Client: The target is a cupin domain-containing protein from Halomonas.

Target sequence: MKNKILGKINRLDELPVYSPPGHSGTTNRRLVLAEEAEDFEMVHGSIAPGGEAEEHCHPDSYQAIYVLSGLAQVRLNGTDDYCCQAGDTINIPKGVKHFVKSVGETNLEMIIVYSPPISRQGA

Starting minibinder: MSEALRRRREALARSLARSLREGEPLAEAHKNLLQSLYVEAMRAEGLPPKVLSDEELEEIYEAALRERGLKLPGEESPEEFIGRIKEIIRRLFR

Co-folded model of the target and the binder:
């Protein structure tokens, strides 16, 4: 049997950490790899208080963010800032510029989904 | 809130209280605490919170400065101090 695909469990504290360029105070861990799911990838993101992801967009991918804890300042669509907290979802269509800053006293903790993956083949 | 997070908040609250007693400028870490307390206060009132501007954070701090030294008998607990800050926030933003 060639190319067998198996389910697995990831333990968050065992996953590799990376920090994206243009992000300050940010610690990311890949939860679902582009190679695994093909159509999406999923990331756990943590941003220390005062840290930010500089304004950017993803021209070819939809991004969704679910806030686990902490407080986020979110700027979308060139509109006024939003305050997002645990339980909120931030939906970012392809090409939409967005800015995210950790503004609470604790780390902003998030689940981030990209579809299609941004990390495939050199992202 | 976990015990570790509660202890961290309490330490930050003591630091903010010290800054108020000494009349020091509002520090960045204290701004983050004030933003969190604001969100909690608005949510308890059923009001939608926003991200406060630096000017709005300074308004909370200035109001708290006007009240420094009013609490005299011994050191106030972090919980009591946080409650006072939330009351200031409610007066300014409700």
């Amino acid at each position: 049997m060639k190319n067998k695909i198996l389910g697995k469990i990831n333990r968050l504290d065992e996953l590799p950490v990376y920090s994206p360029p243009g992000h300050s105070g940010t610690t990311n861990r890949r939860l679902v790899l582009a190679e695994e799911a093909e159509d999406f990838e999923m990331v756990h993101g943590s941003i220390a208080p005062g840290g930010e992801a500089e304004e950017h967009c993803h021209p070819d991918s939809y991004q969704a963010i679910y806030v686990l804890s902490g407080l986020a300042q979110v700027r979308l669509n060139g509109t006024d800032d939003y305050c997002c907290q645990a339980g909120d979802t931030i939906n970012i269509p392809k090409g939409v510029k967005h800015f995210v800053k950790s503004v609470g006293e604790t780390n902003l903790e998030m689940i981030i989904v990209y579809s299609p993956p941004i990390s495939r083949q050199g992202a | 809130m976990s015990e570790a997070l509660r202890r961290r908040r309490e330490a930050l609250a003591r630091s903010l209280a010290r800054s108020l007693r000494e009349g020091e400028p509002l520090a960045e870490a204290h701004k983050n605490l004030l933003q969190s307390l604001y969100v909690e206060a608005m949510r308890a009132e059923g009001l939608p919170p926003k991200v406060l501007s630096d000017e709005e954070l300074e308004e909370i701090y200035e109001a708290a400065l006007r009240e420094r030294g009013l609490k005299l008998p011994g050191e106030e607990s972090p919980e009591e101090f946080i409650g006072r800050i939330k009351e200031i926030i409610r007066r300014l933003f409700r």

Consultant: Every structure and every effect on binding here is a model's prediction, with no assay behind it.

Client: What does L12N/V51Y do to the binder?

Consultant: The predicted effect is negative. In helix 1, L12 grazes the target's E105, while N12 has no lasting contact. In a loop, Y51 keeps valine's contacts with the target's Q73 and C83 and also reaches V103, but the binder's Q35 loses its own contact with V103. The tyrosine may displace it, though either edit could be responsible for the result. The starting design remains the baseline.

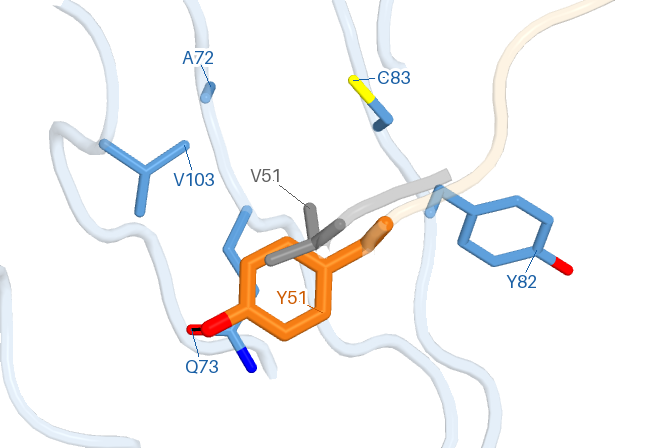
V51Y near the target's Q73, C83 and V103, with the old side chain gray, the new one orange and target residues blue. Dashes in these pictures mark polar contacts in a single prediction; the text follows the consensus of the predictions, so the two can differ.

Client: And L33A, in helix 2?

Consultant: It is predicted to bind far more weakly, with no reliable placement on the target. L33 only brushes the target's E105, which hardly explains so large a loss. Perhaps its bulk holds the binder's helices in position.

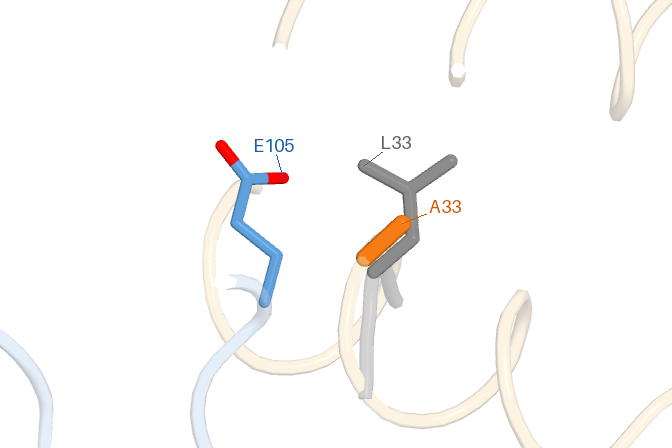
L33A and the target's E105.

Client: What about N32L, next door?

Consultant: The predicted effect is positive. N32 rests against only G104 of the target, whereas leucine also contacts P49 and V103. Proline and valine offer a nonpolar surface, which probably suits leucine better than a polar amide. This mutant becomes the baseline.

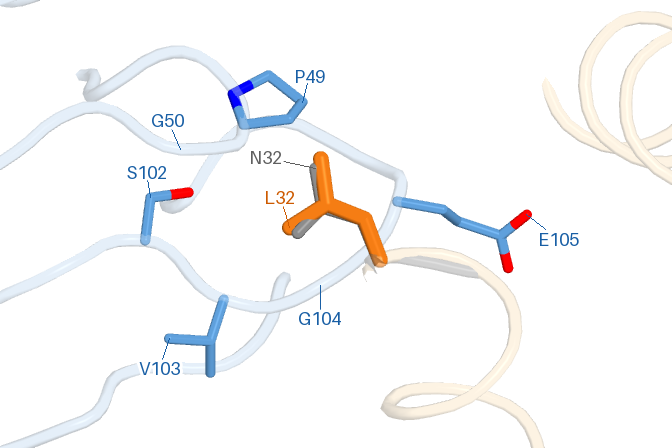
N32L beside the target's P49, V103 and G104.

Client: How does R9N/S36Y compare?

Consultant: It is predicted to bind much more weakly, and its docking is uncertain. In the baseline both binder residues hold the target's E105: R9, from helix 1, through a salt bridge, and S36, from helix 2, through a backbone hydrogen bond. Asparagine lacks the charge and reach, and tyrosine may be too large, but their effects can't be separated.

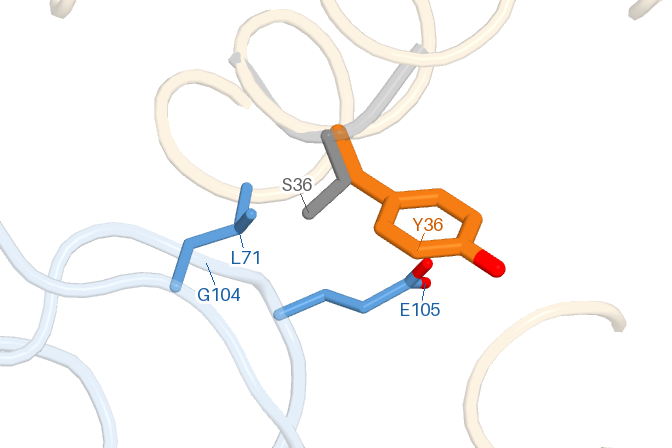
S36Y laid onto the baseline's pose, with the target's L71, G104 and E105.

Client: What happens with L5Q/A29E?

Consultant: This mutant is predicted to bind more tightly and takes over as the baseline. Q5, in helix 1, lies against the target's T106 just as leucine does, and position 29, in helix 2, has no steady target contact either way. Polar side chains may suit these positions, but the contacts explain neither the gain nor which edit supplies it.

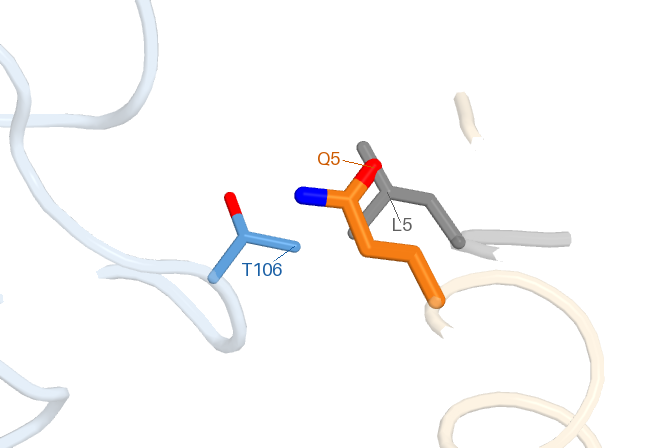
L5Q next to the target's T106.

Client: And R68P, in a binder loop?

Consultant: The predicted effect is about neutral. Neither arginine nor proline engages the target from here, and the loop seems to tolerate the stiffer residue. The edit is not carried forward.

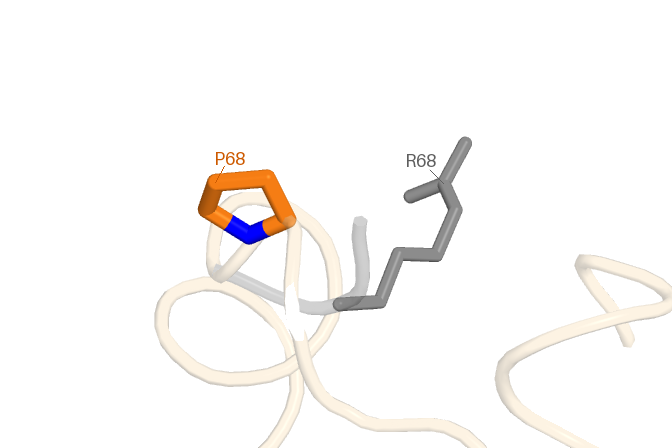
R68P, with no target residue close enough to draw.

Client: What do you expect from R9L/L33I?

Consultant: A strongly negative predicted effect, with no dependable bound arrangement. Leucine cannot reproduce R9's salt bridge to the target's E105. Isoleucine keeps position 33 nonpolar but branches nearer the backbone, which could disturb the helix. Either or both may matter.

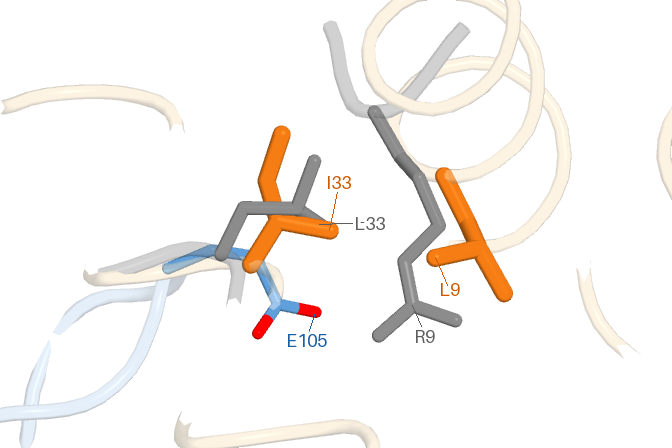
R9L/L33I with the target's E105.

Client: How about V39Y/V51Y?

Consultant: The pair is predicted to bind far more weakly, and no convincing complex emerges. In the baseline, V39 of helix 2 sits against the target's L71, and V51 against Q73 and C83. Two aromatic rings may overfill spaces that fit valine, though neither edit is tested alone.

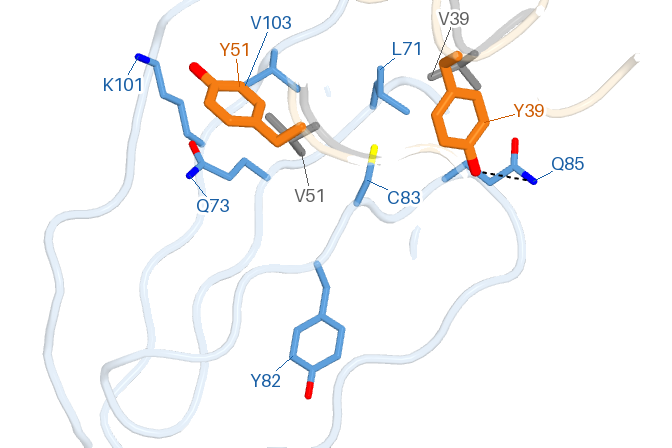
V39Y/V51Y among the target's L71, Q73, C83 and V103.

Client: What does L32D do?

Consultant: Its predicted effect is strongly negative. Aspartate gives up leucine's contacts with the target's P49, V103 and G104 and lies against E105 instead. The binder's V51 picks up V103, evidently without compensating. A charged group is probably a poor match for the nonpolar patch, especially with an acidic neighbor. The baseline keeps L32.

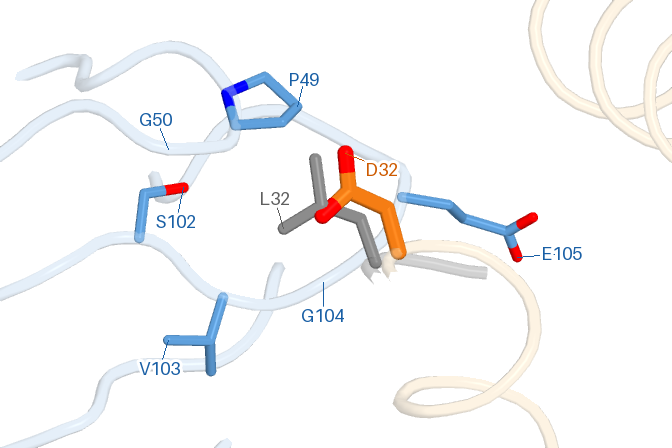
L32D with the target's P49, V103, G104 and E105.

Client: And L20M/L57K, in helices 1 and 3?

Consultant: The predicted effect is positive, making this the new baseline. Neither position has a steady target contact before or after, so the contacts offer no explanation. Any benefit may act through the binder's own fold or surface, and it can't be assigned to one edit.

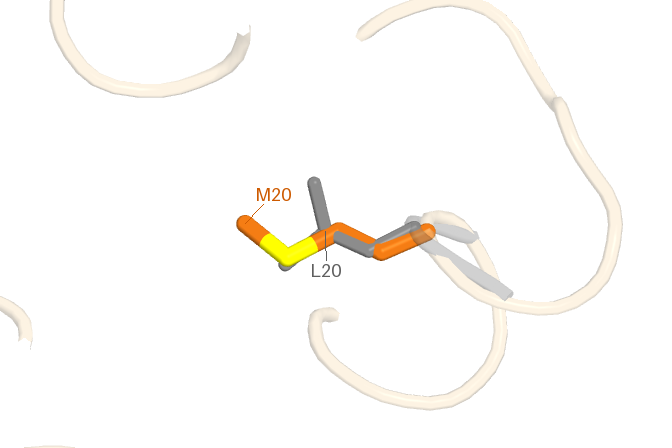
L20M, with no target residue within drawing range.

Client: How does L12Q/L33F fare?

Consultant: It is predicted to bind much more weakly, without a trustworthy position on the target. Both leucines only skim the target's E105 in the baseline. A polar residue at 12 or a ring at 33 might upset the packing between the binder's helices.

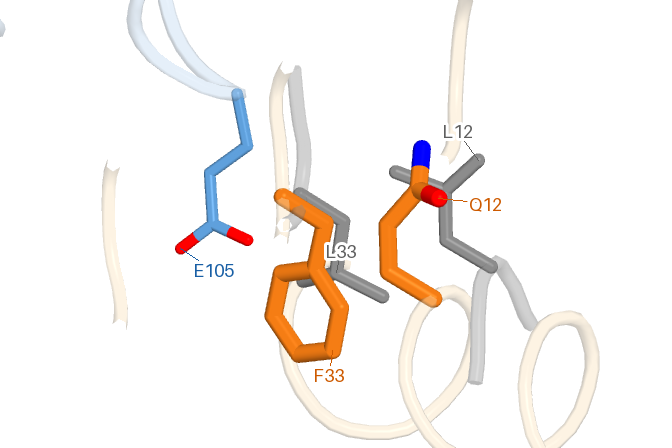
L12Q/L33F and the target's E105.

Client: What about L33T/S36L?

Consultant: The predicted effect is strongly negative, and how the mutant would dock is unclear. Leucine at 36 removes the hydroxyl and adds bulk where serine hydrogen-bonds to the backbone of the target's E105. Threonine puts a smaller, more polar group at 33, on the edge of that same target residue. The blame can't be divided between them.

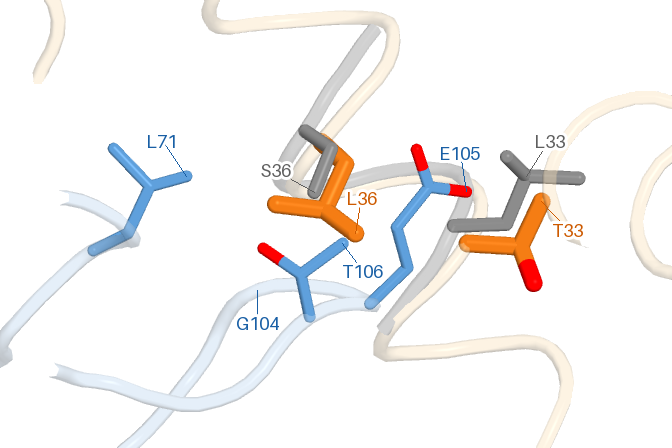
L33T/S36L laid onto the baseline's pose, near the target's L71, G104, E105 and T106.

Client: And S36D by itself?

Consultant: That mutant is predicted to bind more weakly. Aspartate retains the contact and backbone hydrogen bond with the target's E105, and adds contacts with L71 and G104. But it also puts a negative charge beside that glutamate, and repulsion probably outweighs the extra packing.

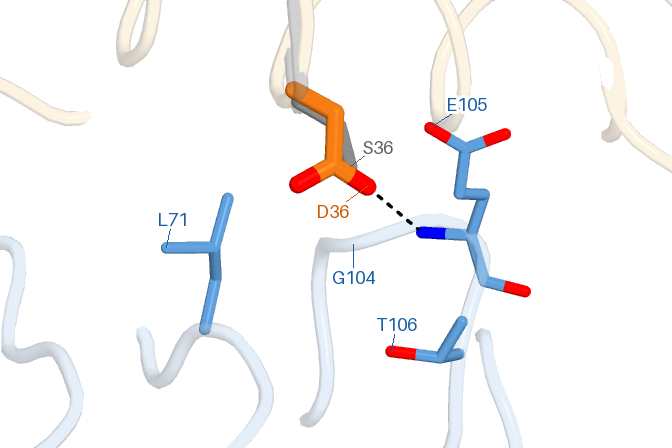
S36D beside the target's L71, G104 and E105.

Client: What is the outlook for L12Y?

Consultant: The predicted effect is negative. Leucine's faint contact with the target's E105 disappears, and tyrosine finds no stable replacement. So light a contact explains little, and the ring may simply fit the binder less well.

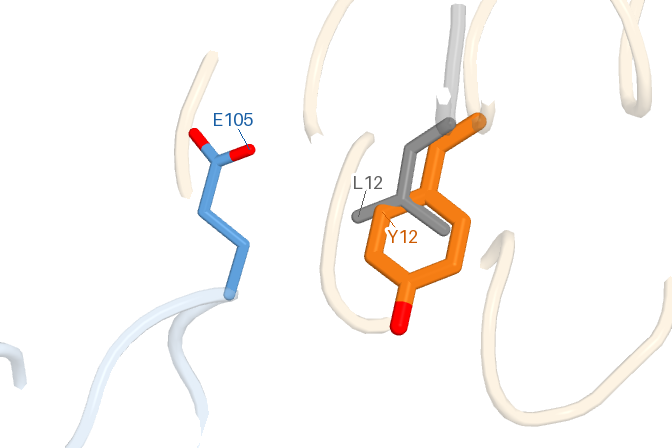
L12Y and the target's E105.

Client: What about R9M?

Consultant: It is predicted to bind far more weakly. Methionine is long but uncharged, so it loses the salt bridge and hardly reaches the target's E105. The binder's other residues readjust around that glutamate: L12 settles against it, S36 gains a hydrogen bond but loses its packing, and E40's negative charge is no longer close. None of this makes up the loss. As a single edit, it is the clearest sign that the salt bridge matters.

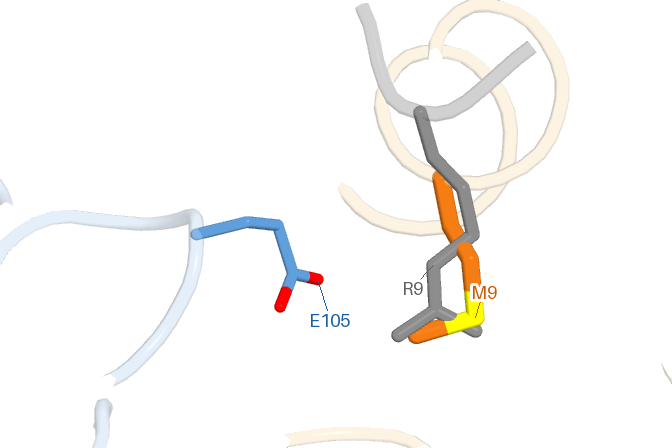
R9M with the target's E105.

Client: And K50E, in the binder's loop beside V51?

Consultant: Here the predicted effect is negative. Lysine and glutamate both just graze the target's C83, so the contacts don't account for it. The target is acidic overall, which could disfavor the charge reversal.

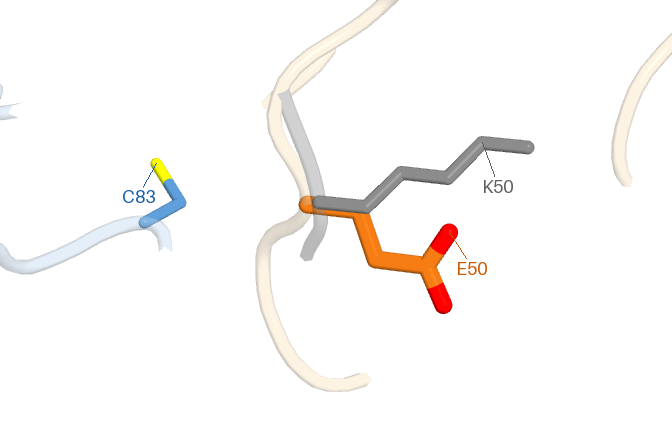
K50E near the target's C83.

Client: How does L33N/R43H turn out?

Consultant: It is predicted to bind much more weakly. Yet N33 gains a hydrogen bond to the target's E105, and the binder's L12 comes to rest against that residue too. In helix 2, H43 preserves arginine's hydrogen bond to the target's Q85. These contacts don't explain the drop. Losing leucine's bulk at 33 would fit the L33A result, but losing the charge at 43 may contribute.

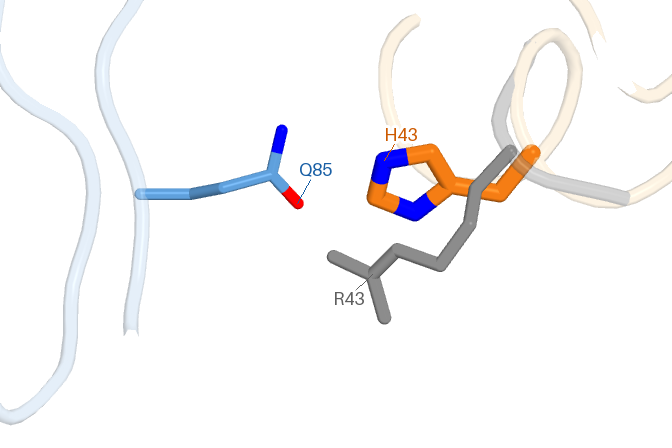
R43H and the target's Q85.

Client: And L12Y/K50R?

Consultant: The predicted effect is negative. Position 12 still brushes the target's E105, and position 50 its C83. L12Y alone is also predicted to weaken binding, so it could account for this, leaving arginine's effect unknown.

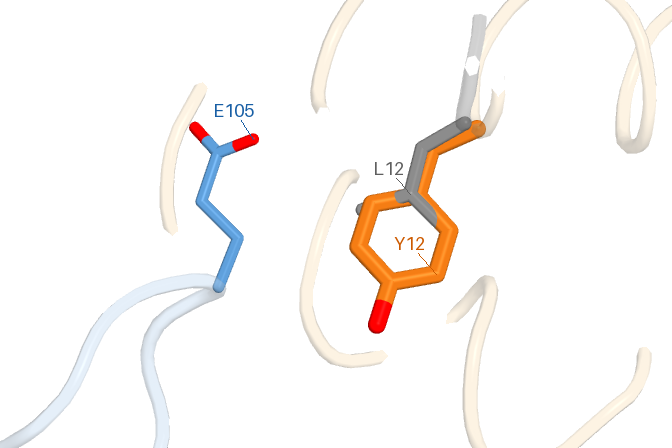
L12Y beside the target's E105.

Client: Which design comes out best overall?

Consultant: The one carrying L5Q/L20M/A29E/N32L/L57K. It is predicted to bind far more tightly than the start, with a confidently modelled interface.

Final sequence: MSEAQRRRREALARSLARSMREGEPLAEEHKLLLQSLYVEAMRAEGLPPKVLSDEEKEEIYEAALRERGLKLPGEESPEEFIGRIKEIIRRLFR

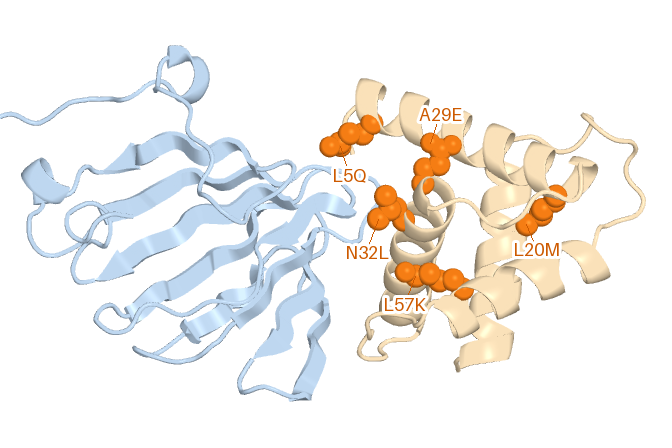
The whole final complex, with the target pale blue, the binder pale orange and side chains that differ from the start as orange spheres.

Client: So what does this target want from a binder?

Consultant: The predictions favor a hold on the target's loop from V103 to T106. On the binder, that means arginine at 9 to pair with E105, a small, neutral serine at 36 to bond with its backbone, and nonpolar leucine at 32 to cover P49, V103 and G104. Around these, the binder's Q5 meets T106, Q35 meets V103 and R43 bonds to Q85, while compact valines at 39 and 51 lie against L71 and the Q73 and C83 pair.

The predictions also favor keeping the binder's L12 and L33, despite their slight target contact, since every mutant that replaces either fares worse. They argue against removing the charge at 9 and against acidic residues at 32, 36 or 50. Bulky residues at 36, 39 or 51 look unfavorable too, though that evidence comes only from paired edits.